# Designing a minibinder against a thioesterase-like protein

The target is a thioesterase-like protein from Rhodospirillales.

Target sequence: MTPATPLDLHRESVRPEWIDYNGHMNVAYYLLAFDHATDAVLDRFGIGKAYVAAENRSVFVVDAHLTYAREVTEGAPLRFDSLVLGADAKRLHLFHEMRHAEEGWLAATAEFMLLHVDLATRKTSPFPPEVAAALTQQAAAHAAGPRPPQAGRGVAPLDPVKSDRSPG

Starting binder sequence: MRLFSPGDYEEDLRIRILFDDDGRVEIYIELRIRVNGKEYVYRTVTKFPRYSKEKVIELLKRFR

This is the structural model for those sequences.
């Protein structure tokens, strides 16, 4: 259950309300569609909406980098190919390609750093050990395959930054 | 299809979200556009009392 190929977990068509007056998808809705693909990956690893409701823990996007290759129009069928680029005790590094599902061309990419948070304390916390192991295993499988040229161009680990924020 | 050429035009969007202990957020948005070797950078930093995915979407719509 740990494929080396990208995860094909989410598909949807470009919705009318995503379209600007030029007939093209607004940049904000590229992010929304990638968020849907992220949710599908989280569900696959047992840390999606049901997990939030049952455990009061969640995973938040804290760093994102999107690139745009080709505009999409209303009704375009989209396919998302997802890679786990890395994971550790409390962080998940994801990469998605948005492709036209029928024609195959790349529309956009998104790279996310996600952080696991205990919602009761509002502090970062480790993933359950079995989730961390599964994510790390998936990352190793994906690392054995080709890496998209857009991956790693913008998202950096959060660890090198200073300690917690002070008031003022 | 020829509307986007990776050689002479690139567009990158960066979003970074920083949380404090009270759930207040700073949202950094940076748009970089590179055309024929020249780079244009647009940045905003916005503070909100609470994180919301909808607020991030709303801020991005302003780049239109």

The structures and changes in binding described here all come from computation, with nothing measured at the bench.

Step 1. E11L/I17V alters the binder's first strand, where E11 rests against target Y68 and I17 makes a backbone hydrogen bond with target V62. The variant's predicted grip on the target is tighter than before, and it becomes the template, the best design so far and the one the next step modifies. L11 stays against Y68 and adds a backbone hydrogen bond to it, while V17 keeps its bond and now also nestles against V62. Both substitutions plausibly improve the pairing between binder and target strands, though their shares cannot be separated.

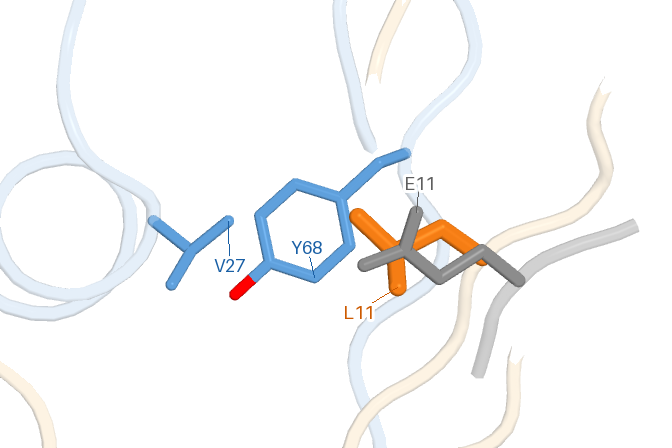
E11L beside target V27 and Y68, with the old side chain in gray, the new one in orange and target residues in blue. Dashes in these pictures mark polar contacts in a single prediction; the text goes by what most predictions agree on, which may be fewer bonds.

Step 2. L13Q/R16D falls on the same strand. L13 pairs with the backbone of target L66 and leans on L66 and Y68, while R16 forms a salt bridge with target D63. Adding these substitutions should make binding much weaker, so the template stays. The variant cannot be placed reliably on the target. Likely reasons are a polar glutamine in a hydrophobic spot and an aspartate that would repel D63.

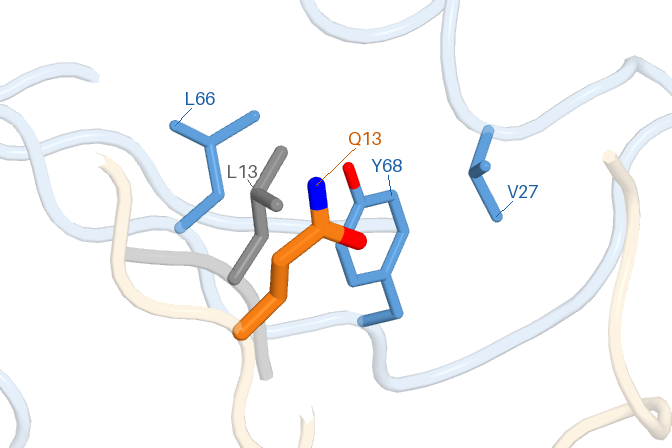
L13Q overlaid on the earlier design's pose, with target V27, L66 and Y68.

Step 3. D12F/R14S replaces two more first-strand residues: D12, which touches target T67, and R14, which lies against target H65 and G154. After this change the predicted affinity is lower, and neither substitution is kept. No dependable bound structure emerges. Serine may be too short to reach across H65 to G154, and phenylalanine may suit the polar surface around T67 poorly.

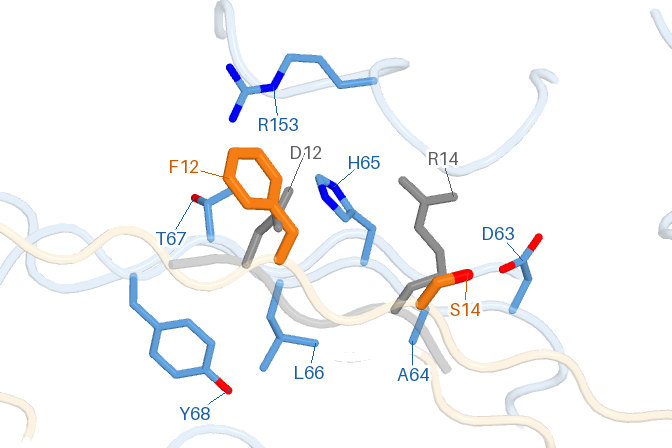
D12F and R14S overlaid on the earlier design's pose, with target D63 through Y68 and R153.

Step 4. M1F/L13F changes the binder's first residue, which has no lasting contact with the target, and L13, seated against target L66 and Y68. Under these substitutions the interface is expected to become weaker, and the template stands. The binding position is again uncertain. Since phenylalanine is as hydrophobic as leucine, position 13 may be sensitive to shape as well as polarity, although M1F could contribute.

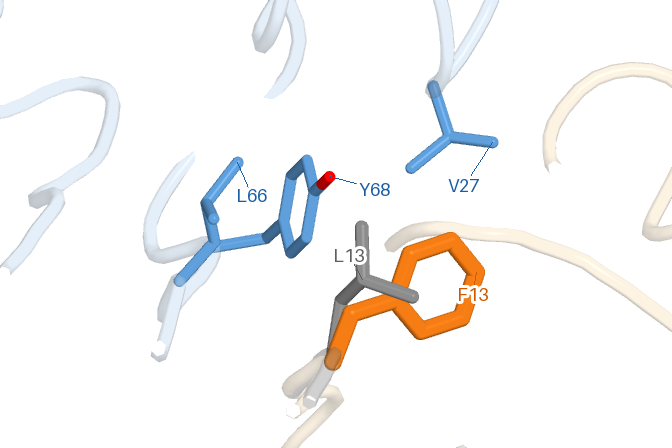
L13F with target V27, L66 and Y68.

Step 5. F4Y/R50T involves two binder loops. F4 lies along target Y68 through E71, and R50 sits against the like-charged target R122. When the pair is introduced, the modelled complex is about as tight as before, and the template is unchanged. Y4 only grazes E71, and T50 makes no lasting contact. Lost packing might offset relieved repulsion, or neither contact may matter much.

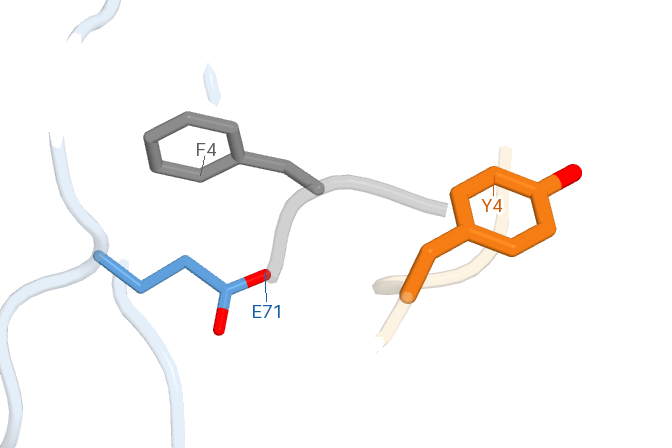
F4Y near target E71, with the old binder overlaid on the new pose.

Step 6. P6M/L11F/D12N/V17E changes P6, a binder loop residue clear of the target, and three first-strand residues. D12 touches target T67, while L11 and V17 meet target Y68 and V62, respectively, through both backbone and side chain. The predicted grip is looser, so the variant is dropped. It has no well-defined place on the target. A charged glutamate against hydrophobic V62 is a reasonable suspect, but any of the four could be involved.

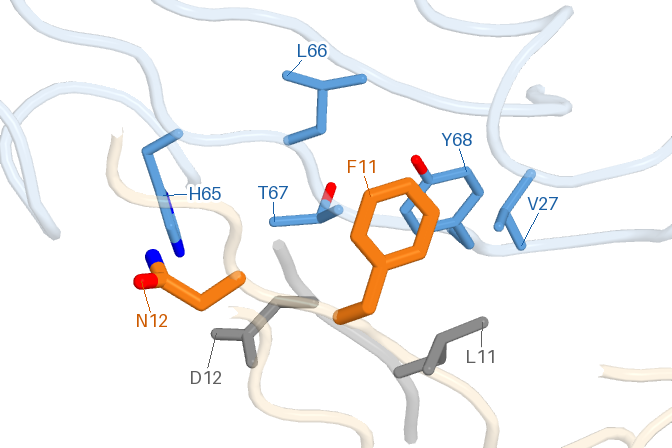
L11F and D12N overlaid on the earlier design's pose, with target V27 and H65 through Y68.

Step 7. L3I/S5E/D12S/L18F spans the binder's opening loop and first strand. L3 and S5 have no persistent target contacts, D12 touches target T67, and L18 brushes target R165. Adding this set should make binding tighter, and it becomes the template. I3 lightly touches target Y68 and E71, S12 stays against T67, and E5 and F18 make no stable contact. Binder R16 now also lies against its salt-bridge partner, target D63. The strand may be seated a little better, but these modest changes do not identify a cause.

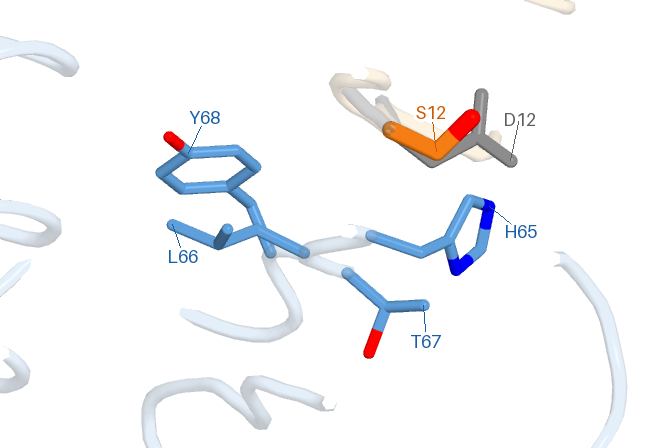
D12S beside target H65, L66, T67 and Y68.

Step 8. F18E/F19L changes the end of the first strand, where F18 has no regular partner and F19 rests on target F60. After these substitutions the computed affinity is lower, and the template is retained. E18 also lacks a partner, and L19 only skims target F60 and V117. Further along, binder S12 and R16 lose their packing against target T67 and D63. Leucine probably covers the hydrophobic patch less well than an aromatic ring, though F18E may also unsettle the strand.

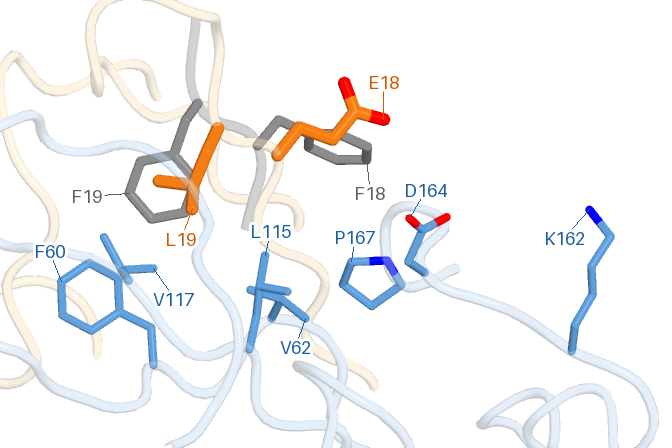
F19L and F18E, with target residues including F60, V62, L115 and V117.

Step 9. S12Y/R14W/R64N alters the first strand and the binder's last residue. S12 touches target T67, R14 lies on target H65 and hydrogen-bonds to the G154 backbone, and R64 brushes target D20, Y21 and N26. Under this set the interface is predicted to become much weaker, and it is discarded. The binder shifts: Y12 moves onto H65, W14 just reaches target D63 and A64, and N64 bonds to D20 and touches N26. Binder L11 now pairs with target L66 instead of Y68, displacing binder L13. The strand has slipped out of register, perhaps because the two large rings fit poorly in the original alignment.

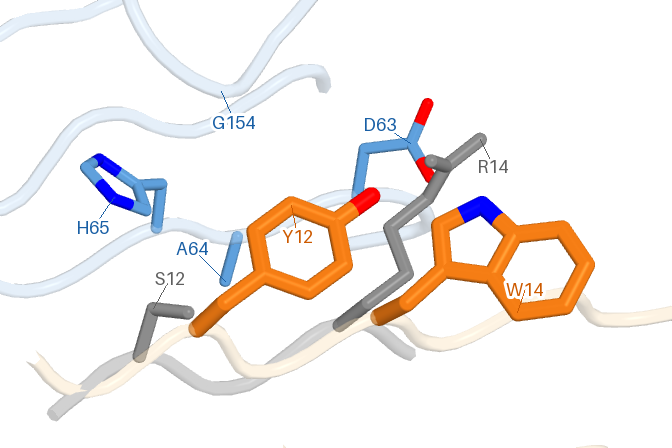
R14W and S12Y with target D63, A64, H65 and G154, the old binder overlaid on the new pose.

Step 10. L11I/R14K/R16E/L60Q reaches both the first strand and the binder's helix. On the strand, L11 pairs with target Y68, R14 contacts target H65 and G154, and R16 bridges to target D63. On the helix, L60 rests against target A28 and L31. When all four are introduced, the predicted complex is far weaker, and none is kept. No trustworthy placement is found. As in step 2, an acid at position 16 would face D63, and glutamine at 60 would also put a polar group against a hydrophobic surface.

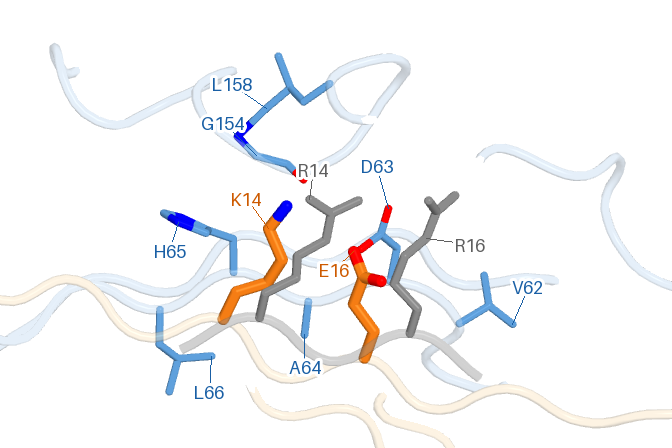
R14K and R16E overlaid on the earlier design's pose, with target residues including D63, H65 and G154.

Step 11. L11P/S12V/R16L/V56S replaces the first-strand residues that contact target Y68, T67 and D63, respectively, and helix residue V56, which grazes target L31. The variant's predicted grip is much looser, leaving the template in place. How it would dock is unresolved. Leucine cannot form the salt bridge to D63, and serine may weaken hydrophobic packing around the helix, but the four effects are entangled.

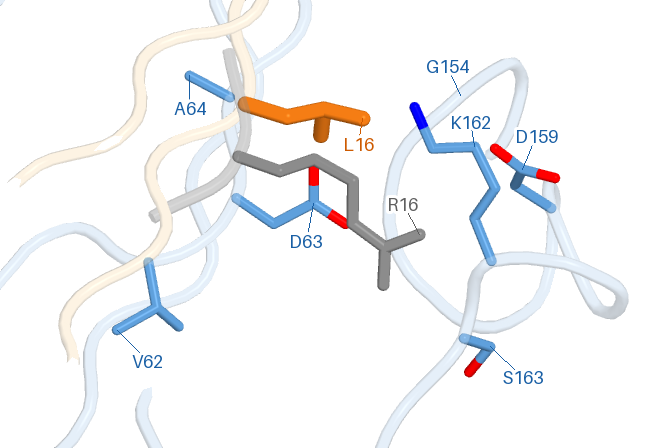
R16L overlaid on the earlier design's pose, with target residues including V62, D63 and A64.

Step 12. R14H/V45S/L60V changes R14, which contacts target H65 and G154, V45, a third-strand residue clear of the target, and L60, which lies on target A28 and L31. Adding these should make binding tighter, and the variant becomes the template. H14 preserves the arginine's contacts, including the bond to the G154 backbone, while also fitting against G154 and hydrogen-bonding to target D63. V60 settles on target V27 and A28, and S45 stays clear. Binder Y51 gains a hydrogen bond to the target V61 backbone and binder K61 reaches A28, although S12 loses its packing on target T67. Histidine seems well matched to this polar site, and the smaller valine may let the helix sit closer.

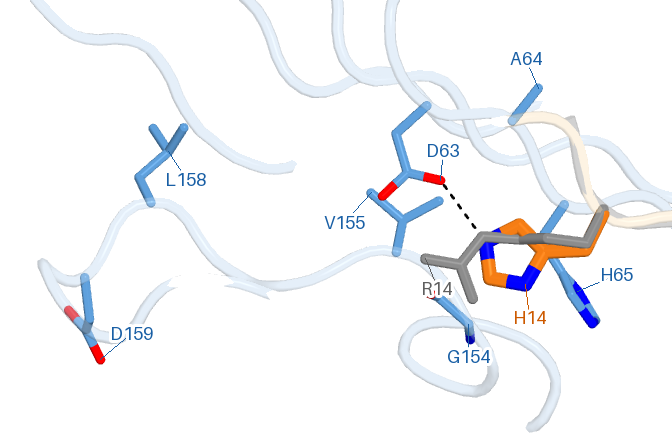
R14H among target residues including D63, H65 and G154.

Step 13. F4K/L11P/F18L/I57L is spread over the opening loop, first strand and helix. F4 touches target Y30, Y68, R70 and E71, with a backbone hydrogen bond to E71. L11 pairs with Y68, F18 has no partner, and I57 lies on target L31 and L32. After these substitutions the predicted affinity is about the same, so the template stays. K4 lets go of the target, L18 remains free, and L57 touches target A28 and L32. P11 keeps its packing and backbone bond with Y68, which proline can accept through its carbonyl. This suggests that L11P alone does not explain step 11, and that F4 is dispensable.

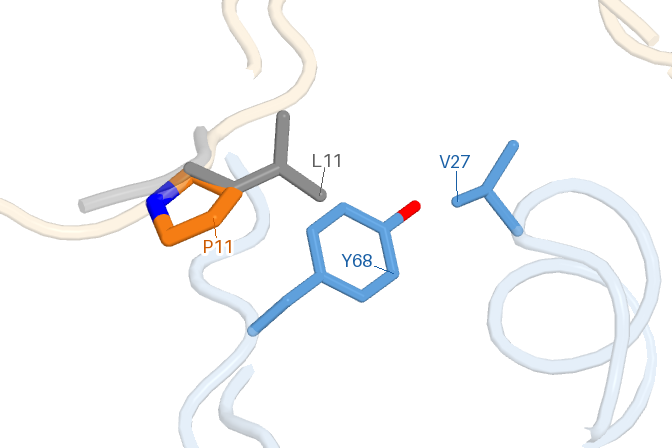
L11P with target V27 and Y68.

Step 14. M1Y/F4E changes the opening loop, where M1 brushes target Y21 and N22, and F4 lies against target Y30, Y68, R70 and E71. Under this pair the interface is expected to become neither stronger nor weaker, and it is not carried forward. Y1 touches target V27 and makes a backbone hydrogen bond to N22, while E4 has no lasting contact. Y1 could be compensating, but together with steps 5 and 13, this suggests that position 4 contributes little.

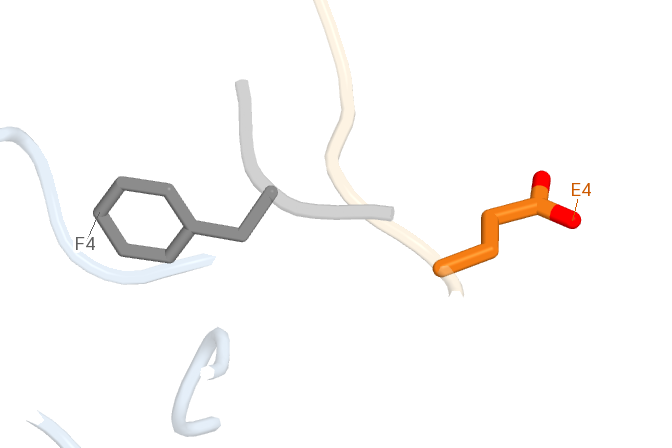
F4E with the old binder overlaid on the new pose and no target residue close enough to draw.

Step 15. D21E/Y28K/V35E changes binder loop residue D21, which grazes target K123, and binder Y28 and V35, second-strand residues that do not engage the target. When these are introduced, the modelled complex is tighter, and this is the new template. None of the new side chains holds a contact, and binder F4 loses its backbone bond to target E71. The contacts do not explain the gain, which might come from within the binder's own fold.

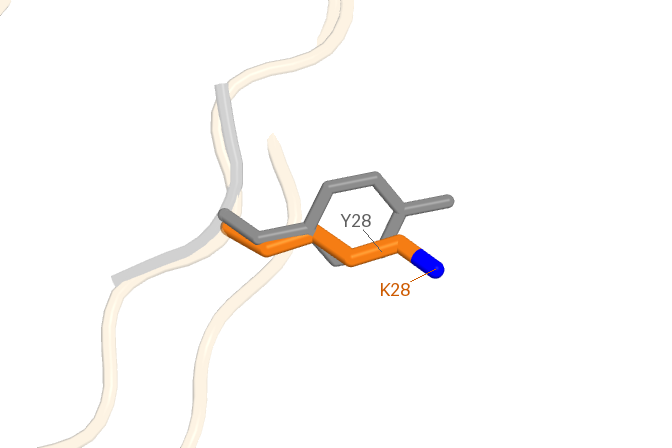
Y28K on the binder, with no target residue close enough to draw.

Step 16. F4L/R16P/K53L replaces loop residue F4, against target R70 and E71, strand residue R16, now only lightly touching target V62 and D63, and helix residue K53, which forms salt bridges with target D35 and D39. The predicted grip is far looser, and the template is retained. L4 skims target Y68 and A69, P16 makes no regular contact, and L53 touches D35 and target V61 without the charge pairing. The strand slips as in step 9, with binder L11 pairing to target L66 and binder L13 to target A64. A proline in mid-strand probably distorts the backbone, and losing the salt bridges may free the helix to move.

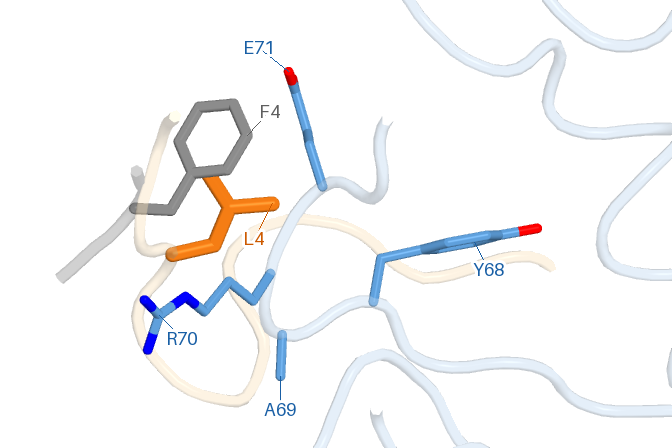
F4L beside target Y68, A69, R70 and E71.

Step 17. S12D/K53E changes first-strand S12, in light contact with target H65 through Y68, and K53, the helix partner of target D35 and D39. Adding the pair should make binding weaker, so neither is kept. D12 gains a salt bridge to target R153, but E53 puts a negative charge beside D35. Since earlier templates accommodated aspartate at 12, the charge reversal at 53 is the likelier cause.

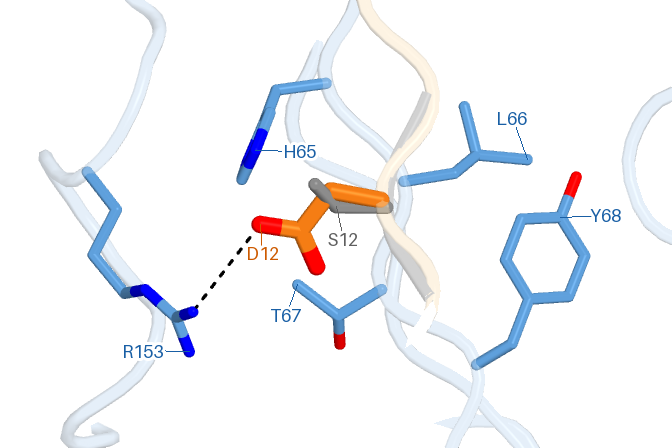
S12D with target H65 through Y68 and R153.

Step 18. P6G/V56I changes P6, in the opening loop and clear of the target, and helix residue V56, which just reaches target L31. After these substitutions the predicted affinity is higher, and the variant becomes the template. G6 makes no lasting contact, and I56 still only brushes L31. The contacts offer no explanation, though isoleucine may suit the helix better or glycine may relax the loop.

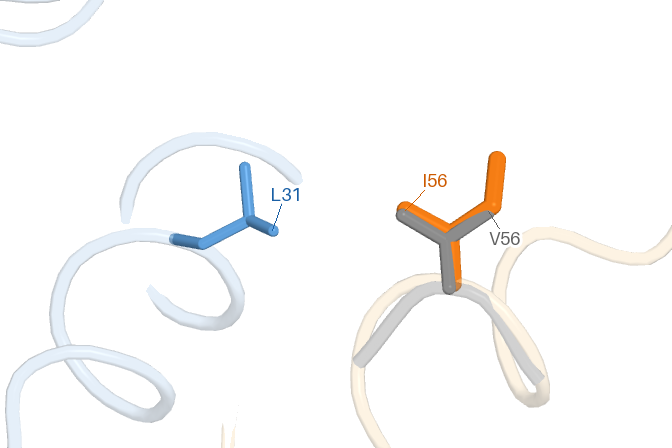
V56I next to target L31.

Step 19. T46V/F63Y changes T46 in the binder's third strand and F63 near its C terminus, neither in sustained contact with the target. Under this pair the interface is predicted to become much weaker, and the template stays. The variant cannot be positioned with any certainty. No direct contact accounts for this, so these conservative-looking substitutions may disturb the fold that holds strand and helix together.

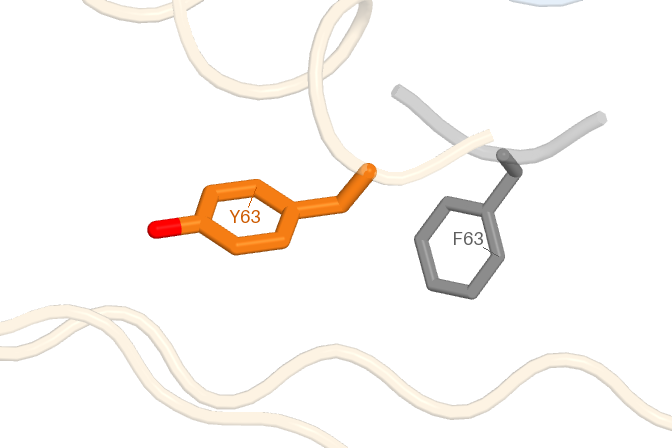
F63Y on the binder, with no target residue close enough to draw.

The best design overall is that of step 18, which also carries the substitutions from steps 1, 7, 12 and 15. It is predicted to bind far better than the starting design, with a confidently modelled interface.

Final binder sequence: MRIFEGGDYELSLHIRVFFDEDGRVEIKIELRIRENGKEYVYRTSTKFPRYSKEKIIELVKRFR

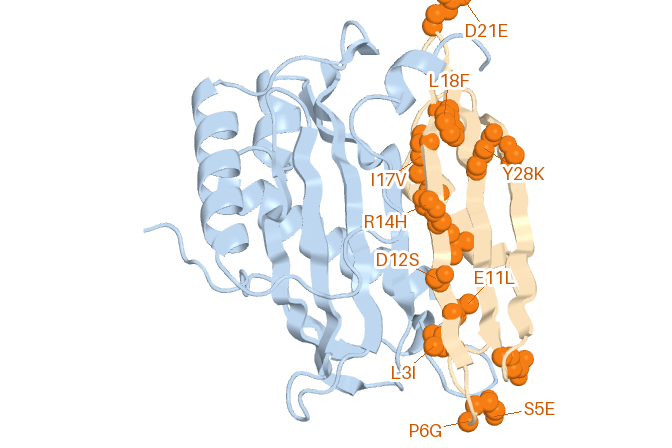
The whole final complex, with the target in pale blue, the binder in pale orange and side chains that differ from the start as orange spheres.

Against this target, the predictions favor a strand paired in register, with binder positions 11, 13, 15 and 17 bonded to the backbones of target Y68, L66, A64 and V62. These positions suit moderately sized hydrophobic side chains, here L11, L13, I15 and V17, followed by aromatic F19 over target F60 and V62. The intervening positions do best when polar: small at 12, histidine at 14 for target D63, H65 and G154, and arginine at 16 near D63. On the helix, the favored arrangement has K53 facing target D35 and D39, aliphatic residues at 57 and 60 against target V27, A28, L31 and L32, and K61 hydrogen-bonded to target Y29. Binder Y51 adds contacts with target F60 and V61, while position 4 appears permissive.

Every substitution was tested alongside others, so the cautions are inferences. The predictions argue against large aromatics at 12 through 14, polar residues at 13, 17 or 60, acids at 16 or 53, and proline at 16. They also favor keeping binder T46 and F63, since even residues that make no steady contact may help hold the binding surface in shape.